Antibody Fv variants against eel galactose-binding lectin l-1

The target was galactose-binding lectin l-1 from Anguilliformes: MDFVEVKNLIMKSGMELKVNGVFNANPERFSINVGHSTEEIAVHVDVRFSYLSDKRQLIINHKTGDAWQEEQRDARFPFTAGQAFQVSVVFNFDTFDIYLPDGQVAHFTNHLGAQEYKYIFFVGDATVKNISVNVADKPTKR

The starting Fv, numbered sequentially along each chain, was: VH: QVQLVQSGAEVKKPGASVKVSCKAFGYTSTDYKMHWVRQAPGQGLEWVGWISDDSDKTNYAQKFQGRVTMTRDTSISTAYMELSRLRSDDTAVYYCARDDHLFLPLDIWGQGTMVTVSS VL: DIQMTQSPSSVSASVGDRVTIACRASESVNRFLNWYQQRPGKAPQLLIYAASHLKSGVPSRFSGSGSGTDFTLTINSLQPEDFATYYCQQVYRNSLTFGGGTKLEIK

Co-folded model of the target and the binder:
């Protein structure tokens, strides 16, 4: 299990967070997080191979007011233990678009409503190899 | 307001069992674990184990394996810890504490339940 | 289990002093190390998580540092409310363990 944080990269509307990593051989979970802090999270993308009652479940949520909010569950699970992966999070004003390794897209509302987020962190059973935040070259408006 | 409220103090004889309750208020319990931690008078904190809020999964400290059972009733947002075959060195304050599944920080604690084991 | 060793077991200090408390793990816990404050007769309260992150509402005079096996909690300019017992805790393994505690007493 690992914890990686980035304090000086800013996610503004129209930007893409691109994450390249390798899952551990026997992972339980791994999450990508964008927000203000570990206590105020705008988008939490949780890849659950086997965690609590979940098996091969993608969870998307946000955290505010000392609590996790309503989970968005996605049965699509294009993730493989022990293998390299790429996930992109595109911030589009009112939404986050999460591009999965197979090119499928999950959508999540920007419930916190901020125009920028300065804190990015990763927790769980993967090694993060490369992180970039750039102007998105994927579709940014729906 | 997020809080955990525990059952009242218990006095037990050696060989008996005790069951402590912990009721959660102010949050949805499906994304958390409930930990139990004890503290003997004048001593430090000792982790007893956890139960998941959304499944029957438990994890007990080796010292308590075979004597502790953790359960929950989701309809009333309540977790339970039962400790059997009590002995005098089980005398302690027993705390429940919430786990926020990211860093396991035990961010909200109950007020504690004193369990006294005496002959 | 991972053994957590705190030092010192107690310290006497005055209001305004700087105090440093050490915690050592028997094997690496990465940055999965928490600090708790317990005032007399009260439940413990989370103070610092992930080795160095202050819980919301914790005064900035508290700081944590370290990774791997060696960690410190520092309190700058002690206040009367800081006289309490402090515990470290590893959360790297599923079988959690606490340090033995450090009692901070008024001199």

Every structure and verdict here reflects a computed view of the interface, not a laboratory measurement.

The first step, H:F103Y, was predicted to bind far more weakly than the start (H: and L: mark the antibody's heavy and light chains, and unprefixed residues are the target's). In CDR-H3, H:Phe103 had nestled against Phe3, Thr38, Phe121 and Val123. The tyrosine could not be placed reliably, so any explanation is tentative, but this largely hydrophobic patch may have had no room or partner for a hydroxyl. The start remained the incumbent, or best design so far.

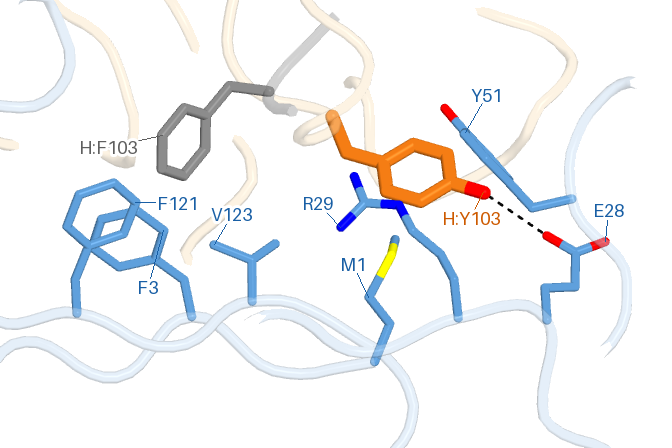
H:F103Y is shown with the old side chain in gray, the new one in orange, and target residues including Phe3, Phe121 and Val123 in blue. Here and below, any dashes link polar atoms that lie close in one sampled model; the text follows the consensus of the predictions, so the two can differ.

The framework mutation L:Y49A was expected to reduce affinity and was dropped. L:Tyr49 had rested against Thr38 and Glu39 and hydrogen-bonded to both. Alanine, presumably too short to reach that loop, made no lasting contact, and H:Lys57 also lost its packing against Leu52.

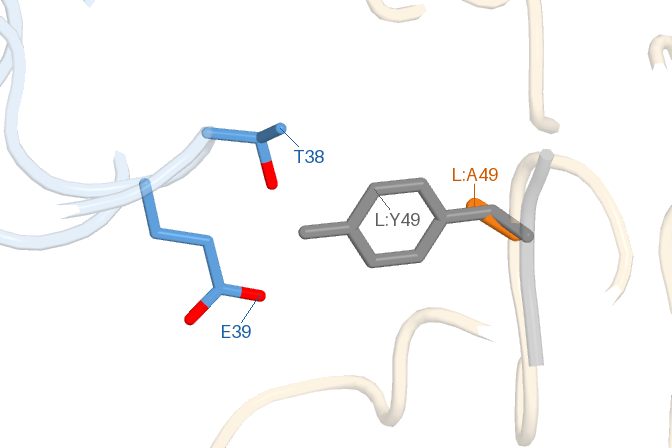
L:Y49A is shown beside Thr38 and Glu39.

Back in CDR-H3, H:H101Y was predicted to bind more tightly and became the incumbent. Tyrosine kept the histidine's backbone hydrogen bond to Arg29 and its packing against Arg29, Tyr51 and Trp68. It gave up a hydrogen bond to Trp68 but reached His44, adding both packing and a hydrogen bond there. The longer reach plausibly outweighed that loss, and that of a backbone bond from L:Ser56 to Glu39.

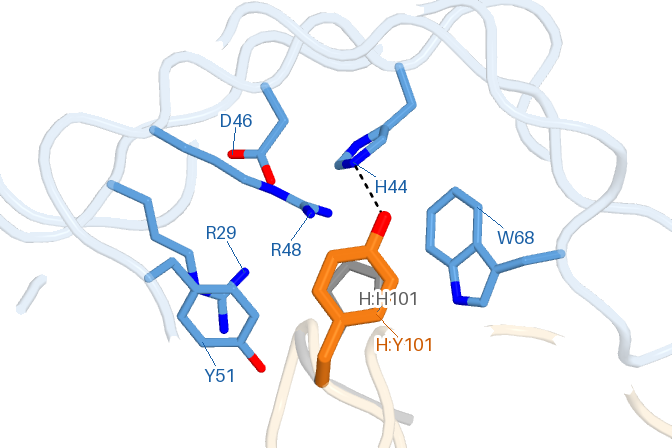
H:H101Y is shown among Arg29, His44, Tyr51 and Trp68.

H:K33H, in CDR-H1, was inferior by the score and was not kept. Lysine had touched Leu52, whereas histidine lay against both Tyr51 and Leu52. Elsewhere, H:Leu102 gained a backbone hydrogen bond to Arg29, while H:Trp50 came away from Leu52. These mixed changes did not clearly explain the decline.

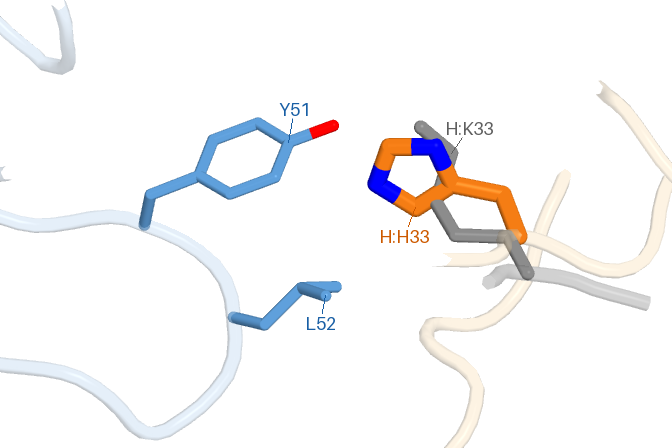
H:K33H is shown next to Tyr51 and Leu52.

The CDR-H3 mutation H:L102I was expected to reduce affinity, so leucine stayed. Isoleucine preserved the packing against Trp68, Phe121 and Val123, also touched His44, and formed a backbone hydrogen bond to Arg29. Even the bond from L:Ser56 to Glu39 returned. The contacts therefore did not account for the result, although a side chain branching closer to the backbone may have suited the loop less well.

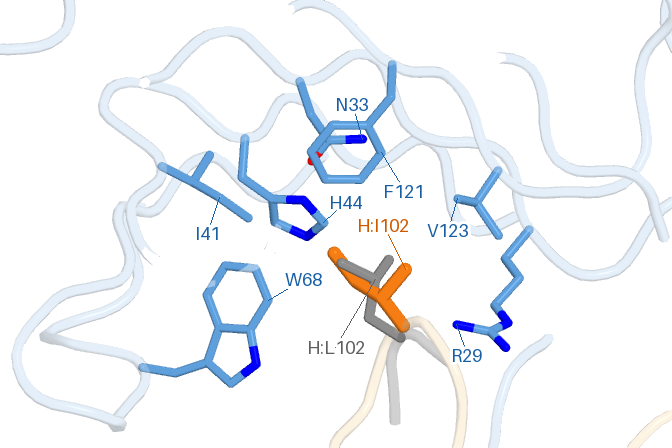
H:L102I is shown with Arg29, His44, Trp68, Phe121 and Val123.

In CDR-L1, L:R31K left predicted affinity about the same, and the incumbent stood. Lysine still leaned on Phe3 but lacked the arginine's salt bridge to Glu5, suggesting that this charge pair contributed little.

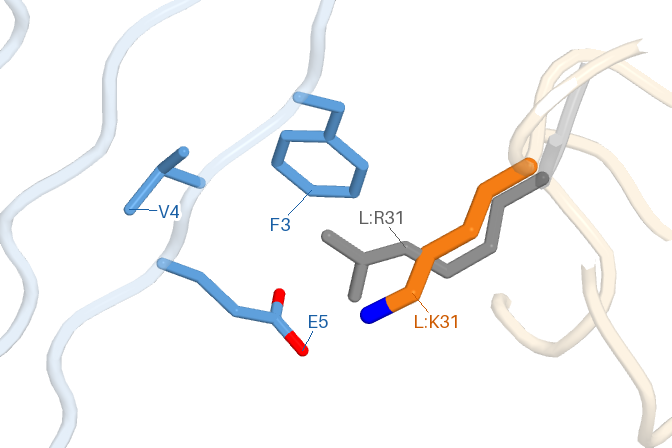
L:R31K is shown alongside Phe3, Val4 and Glu5.

The next step, L:Y49S, was predicted to bind more weakly and was set aside. Serine offered a hydroxyl, yet held none of the tyrosine's contacts with Thr38 and Glu39. Taken with the alanine result, this suggested that the position needed the large ring, both for packing and for carrying the hydroxyl out to the target.

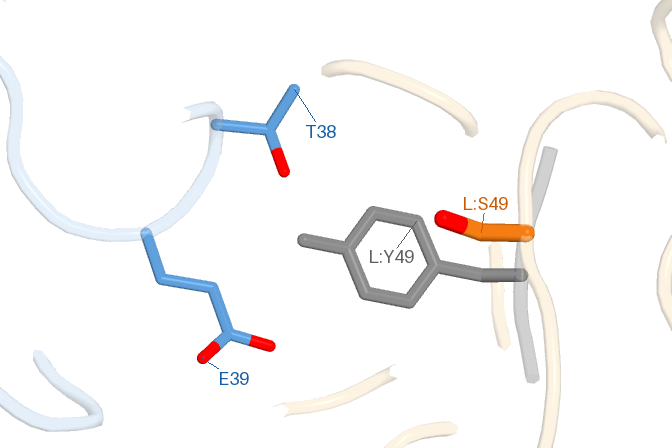
L:Y49S is shown beside Thr38 and Glu39.

H:P105Y, in CDR-H3, was expected to enhance affinity and joined H:H101Y in the incumbent. Proline had made no stable contact with the target, while tyrosine hydrogen-bonded to Lys63. Nearby, H:Asp100 lost its salt bridge to Lys63 and exchanged its side-chain hydrogen bond to Trp68 for a backbone one. New hydrogen bonds also linked H:Lys33 to Tyr51 and H:Tyr101 to Asp46. The benefit may thus have come from the new contact, from the loop resettling without a rigid proline, or from both.

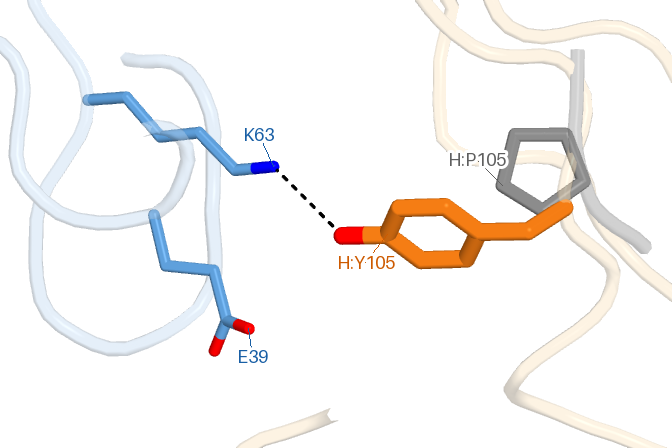
H:P105Y is shown near Glu39 and Lys63.

With H:D31S, in CDR-H1, predicted binding was essentially unchanged, and aspartate was retained. Serine replaced packing against Leu52 with hydrogen bonds to Arg48 and Glu71 and a backbone bond to Tyr51. However, H:Lys33 lost its bond to Tyr51, and H:Lys57 ended up near the similarly charged target Lys55. The gains and losses may simply have cancelled.

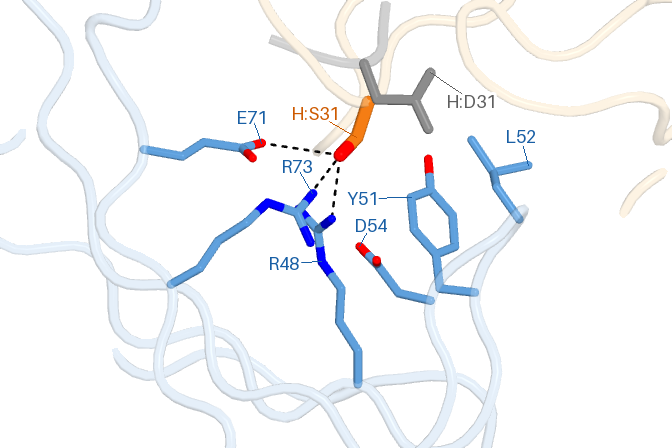
H:D31S is shown with Arg48, Tyr51, Leu52 and Glu71.

The reversion H:Y101H was about level by the score, so tyrosine stayed. In this incumbent, H:Tyr101 had hydrogen-bonded to His44, Asp46 and Arg48. Of these, histidine kept only the Arg48 bond, and it packed less widely, but it still lay against Tyr51 and Trp68 and added a backbone bond to Tyr51. Tyrosine's earlier advantage had apparently faded once H:Tyr105 was present.

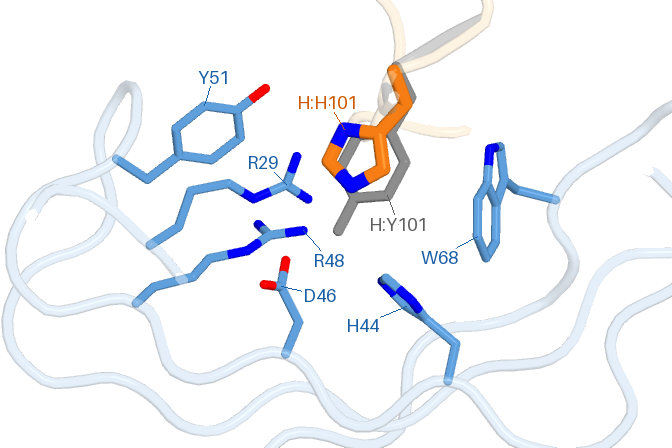
H:Y101H is shown among His44, Asp46, Arg48, Tyr51 and Trp68.

H:K33H, tried again on the current incumbent, was superior by the score and was carried forward. Histidine traded the lysine's hydrogen bond to Tyr51 for packing against Tyr51 and Leu52. H:Tyr101 gained a backbone bond to Tyr51 and packed against Leu52 instead of Arg29, while H:Leu102 gained a backbone bond to Arg29. Both H:Trp50 and H:Lys57 let go of Leu52. Only H:P105Y distinguished this background from the earlier attempt, so the histidine's value probably depended on how CDR-H3 sat.

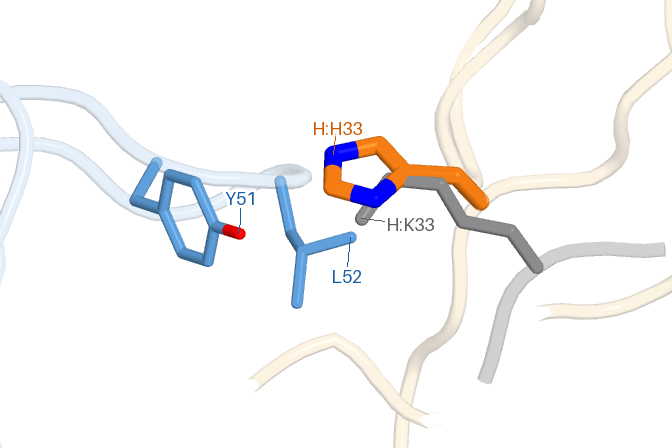
H:K33H is shown with Tyr51 and Leu52.

H:T30H, also in CDR-H1, made no real difference to expected affinity and was not adopted. Threonine had only grazed Trp68, Gln69 and Glu71. Histidine settled against Trp68, but that seemingly peripheral contact brought no clear benefit.

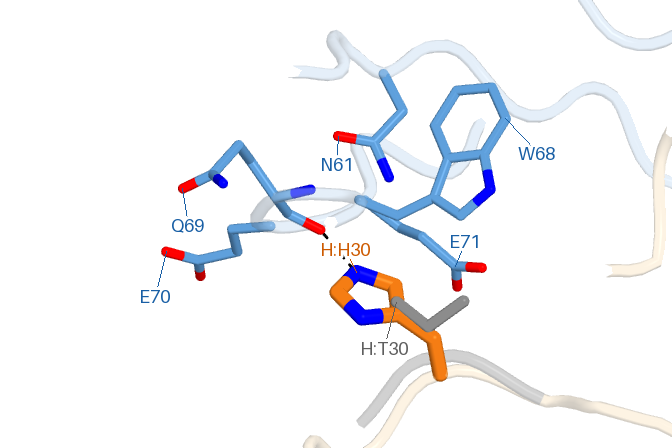
H:T30H is shown near Trp68, Gln69 and Glu71.

In the same loop, H:Y32V was predicted to bind about as well as the incumbent, which stayed. Valine lost the tyrosine's packing against Trp68 and merely brushed Leu52, while H:Asp31 gained a hydrogen bond to the backbone of Ser53. Either the ring contributed little or the new bond compensated.

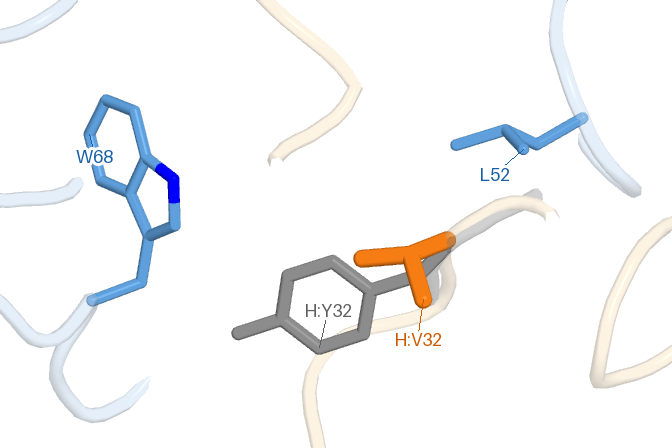
H:Y32V is shown with Leu52 and Trp68.

H:D100F, in CDR-H3, was expected to reduce affinity sharply and was rejected. Phenylalanine spread across Lys63, Asp66, Ala67 and Trp68, but the aspartate's backbone hydrogen bond to Trp68 disappeared. H:Tyr101 lost its bonds to His44 and Tyr51, and H:Tyr32 came off Trp68. The bulky ring probably displaced its neighbours. A new salt bridge from H:Asp31 to Arg48, a hydrogen bond from H:Asp54 to Ser53 and renewed H:Tyr101 packing against Arg29 evidently did not make up for it.

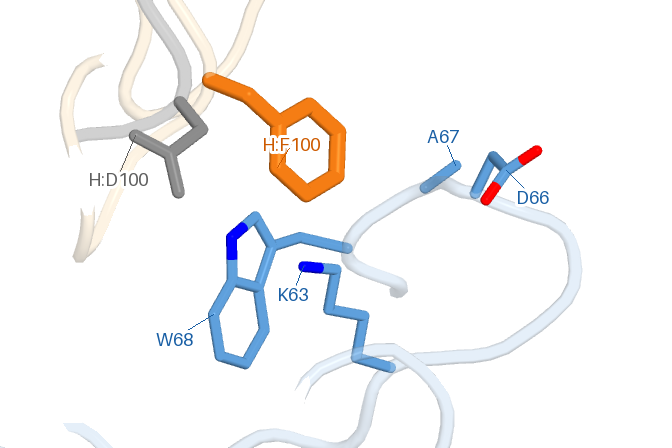
H:D100F is shown against Lys63, Asp66, Ala67 and Trp68.

The best design of the series carried H:K33H+H:H101Y+H:P105Y and was predicted, with a confidently modelled interface, to bind far more tightly than the start: VH: QVQLVQSGAEVKKPGASVKVSCKAFGYTSTDYHMHWVRQAPGQGLEWVGWISDDSDKTNYAQKFQGRVTMTRDTSISTAYMELSRLRSDDTAVYYCARDDYLFLYLDIWGQGTMVTVSS VL: DIQMTQSPSSVSASVGDRVTIACRASESVNRFLNWYQQRPGKAPQLLIYAASHLKSGVPSRFSGSGSGTDFTLTINSLQPEDFATYYCQQVYRNSLTFGGGTKLEIK

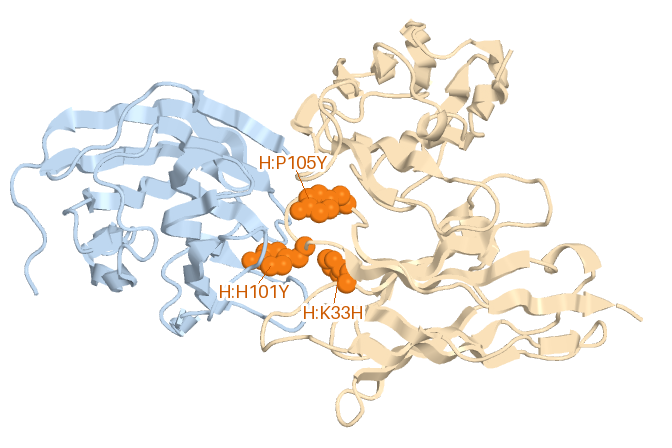
The whole final complex is shown with the target in pale blue, the antibody in pale orange, and side chains differing from the start as orange spheres.

Overall, the predictions favored a binder centred on CDR-H3, with H:Leu102 and H:Phe103 supplying hydrophobic side chains to the surface formed by Phe3, Trp68, Phe121 and Val123. Around them, they favored rings with polar groups: L:Tyr49 at Thr38 and Glu39, H:Tyr105 at Lys63, and H:Tyr101 against Tyr51 and Trp68. With H:Tyr105 in place, histidine served about equally at H:101, and only then was H:His33 preferred against Tyr51 and Leu52. Positions H:30, H:31, H:32 and L:31 each tolerated the one substitution tried. The predictions argued against an added hydroxyl at H:103, isoleucine at H:102, phenylalanine in place of H:Asp100, and small side chains at L:49.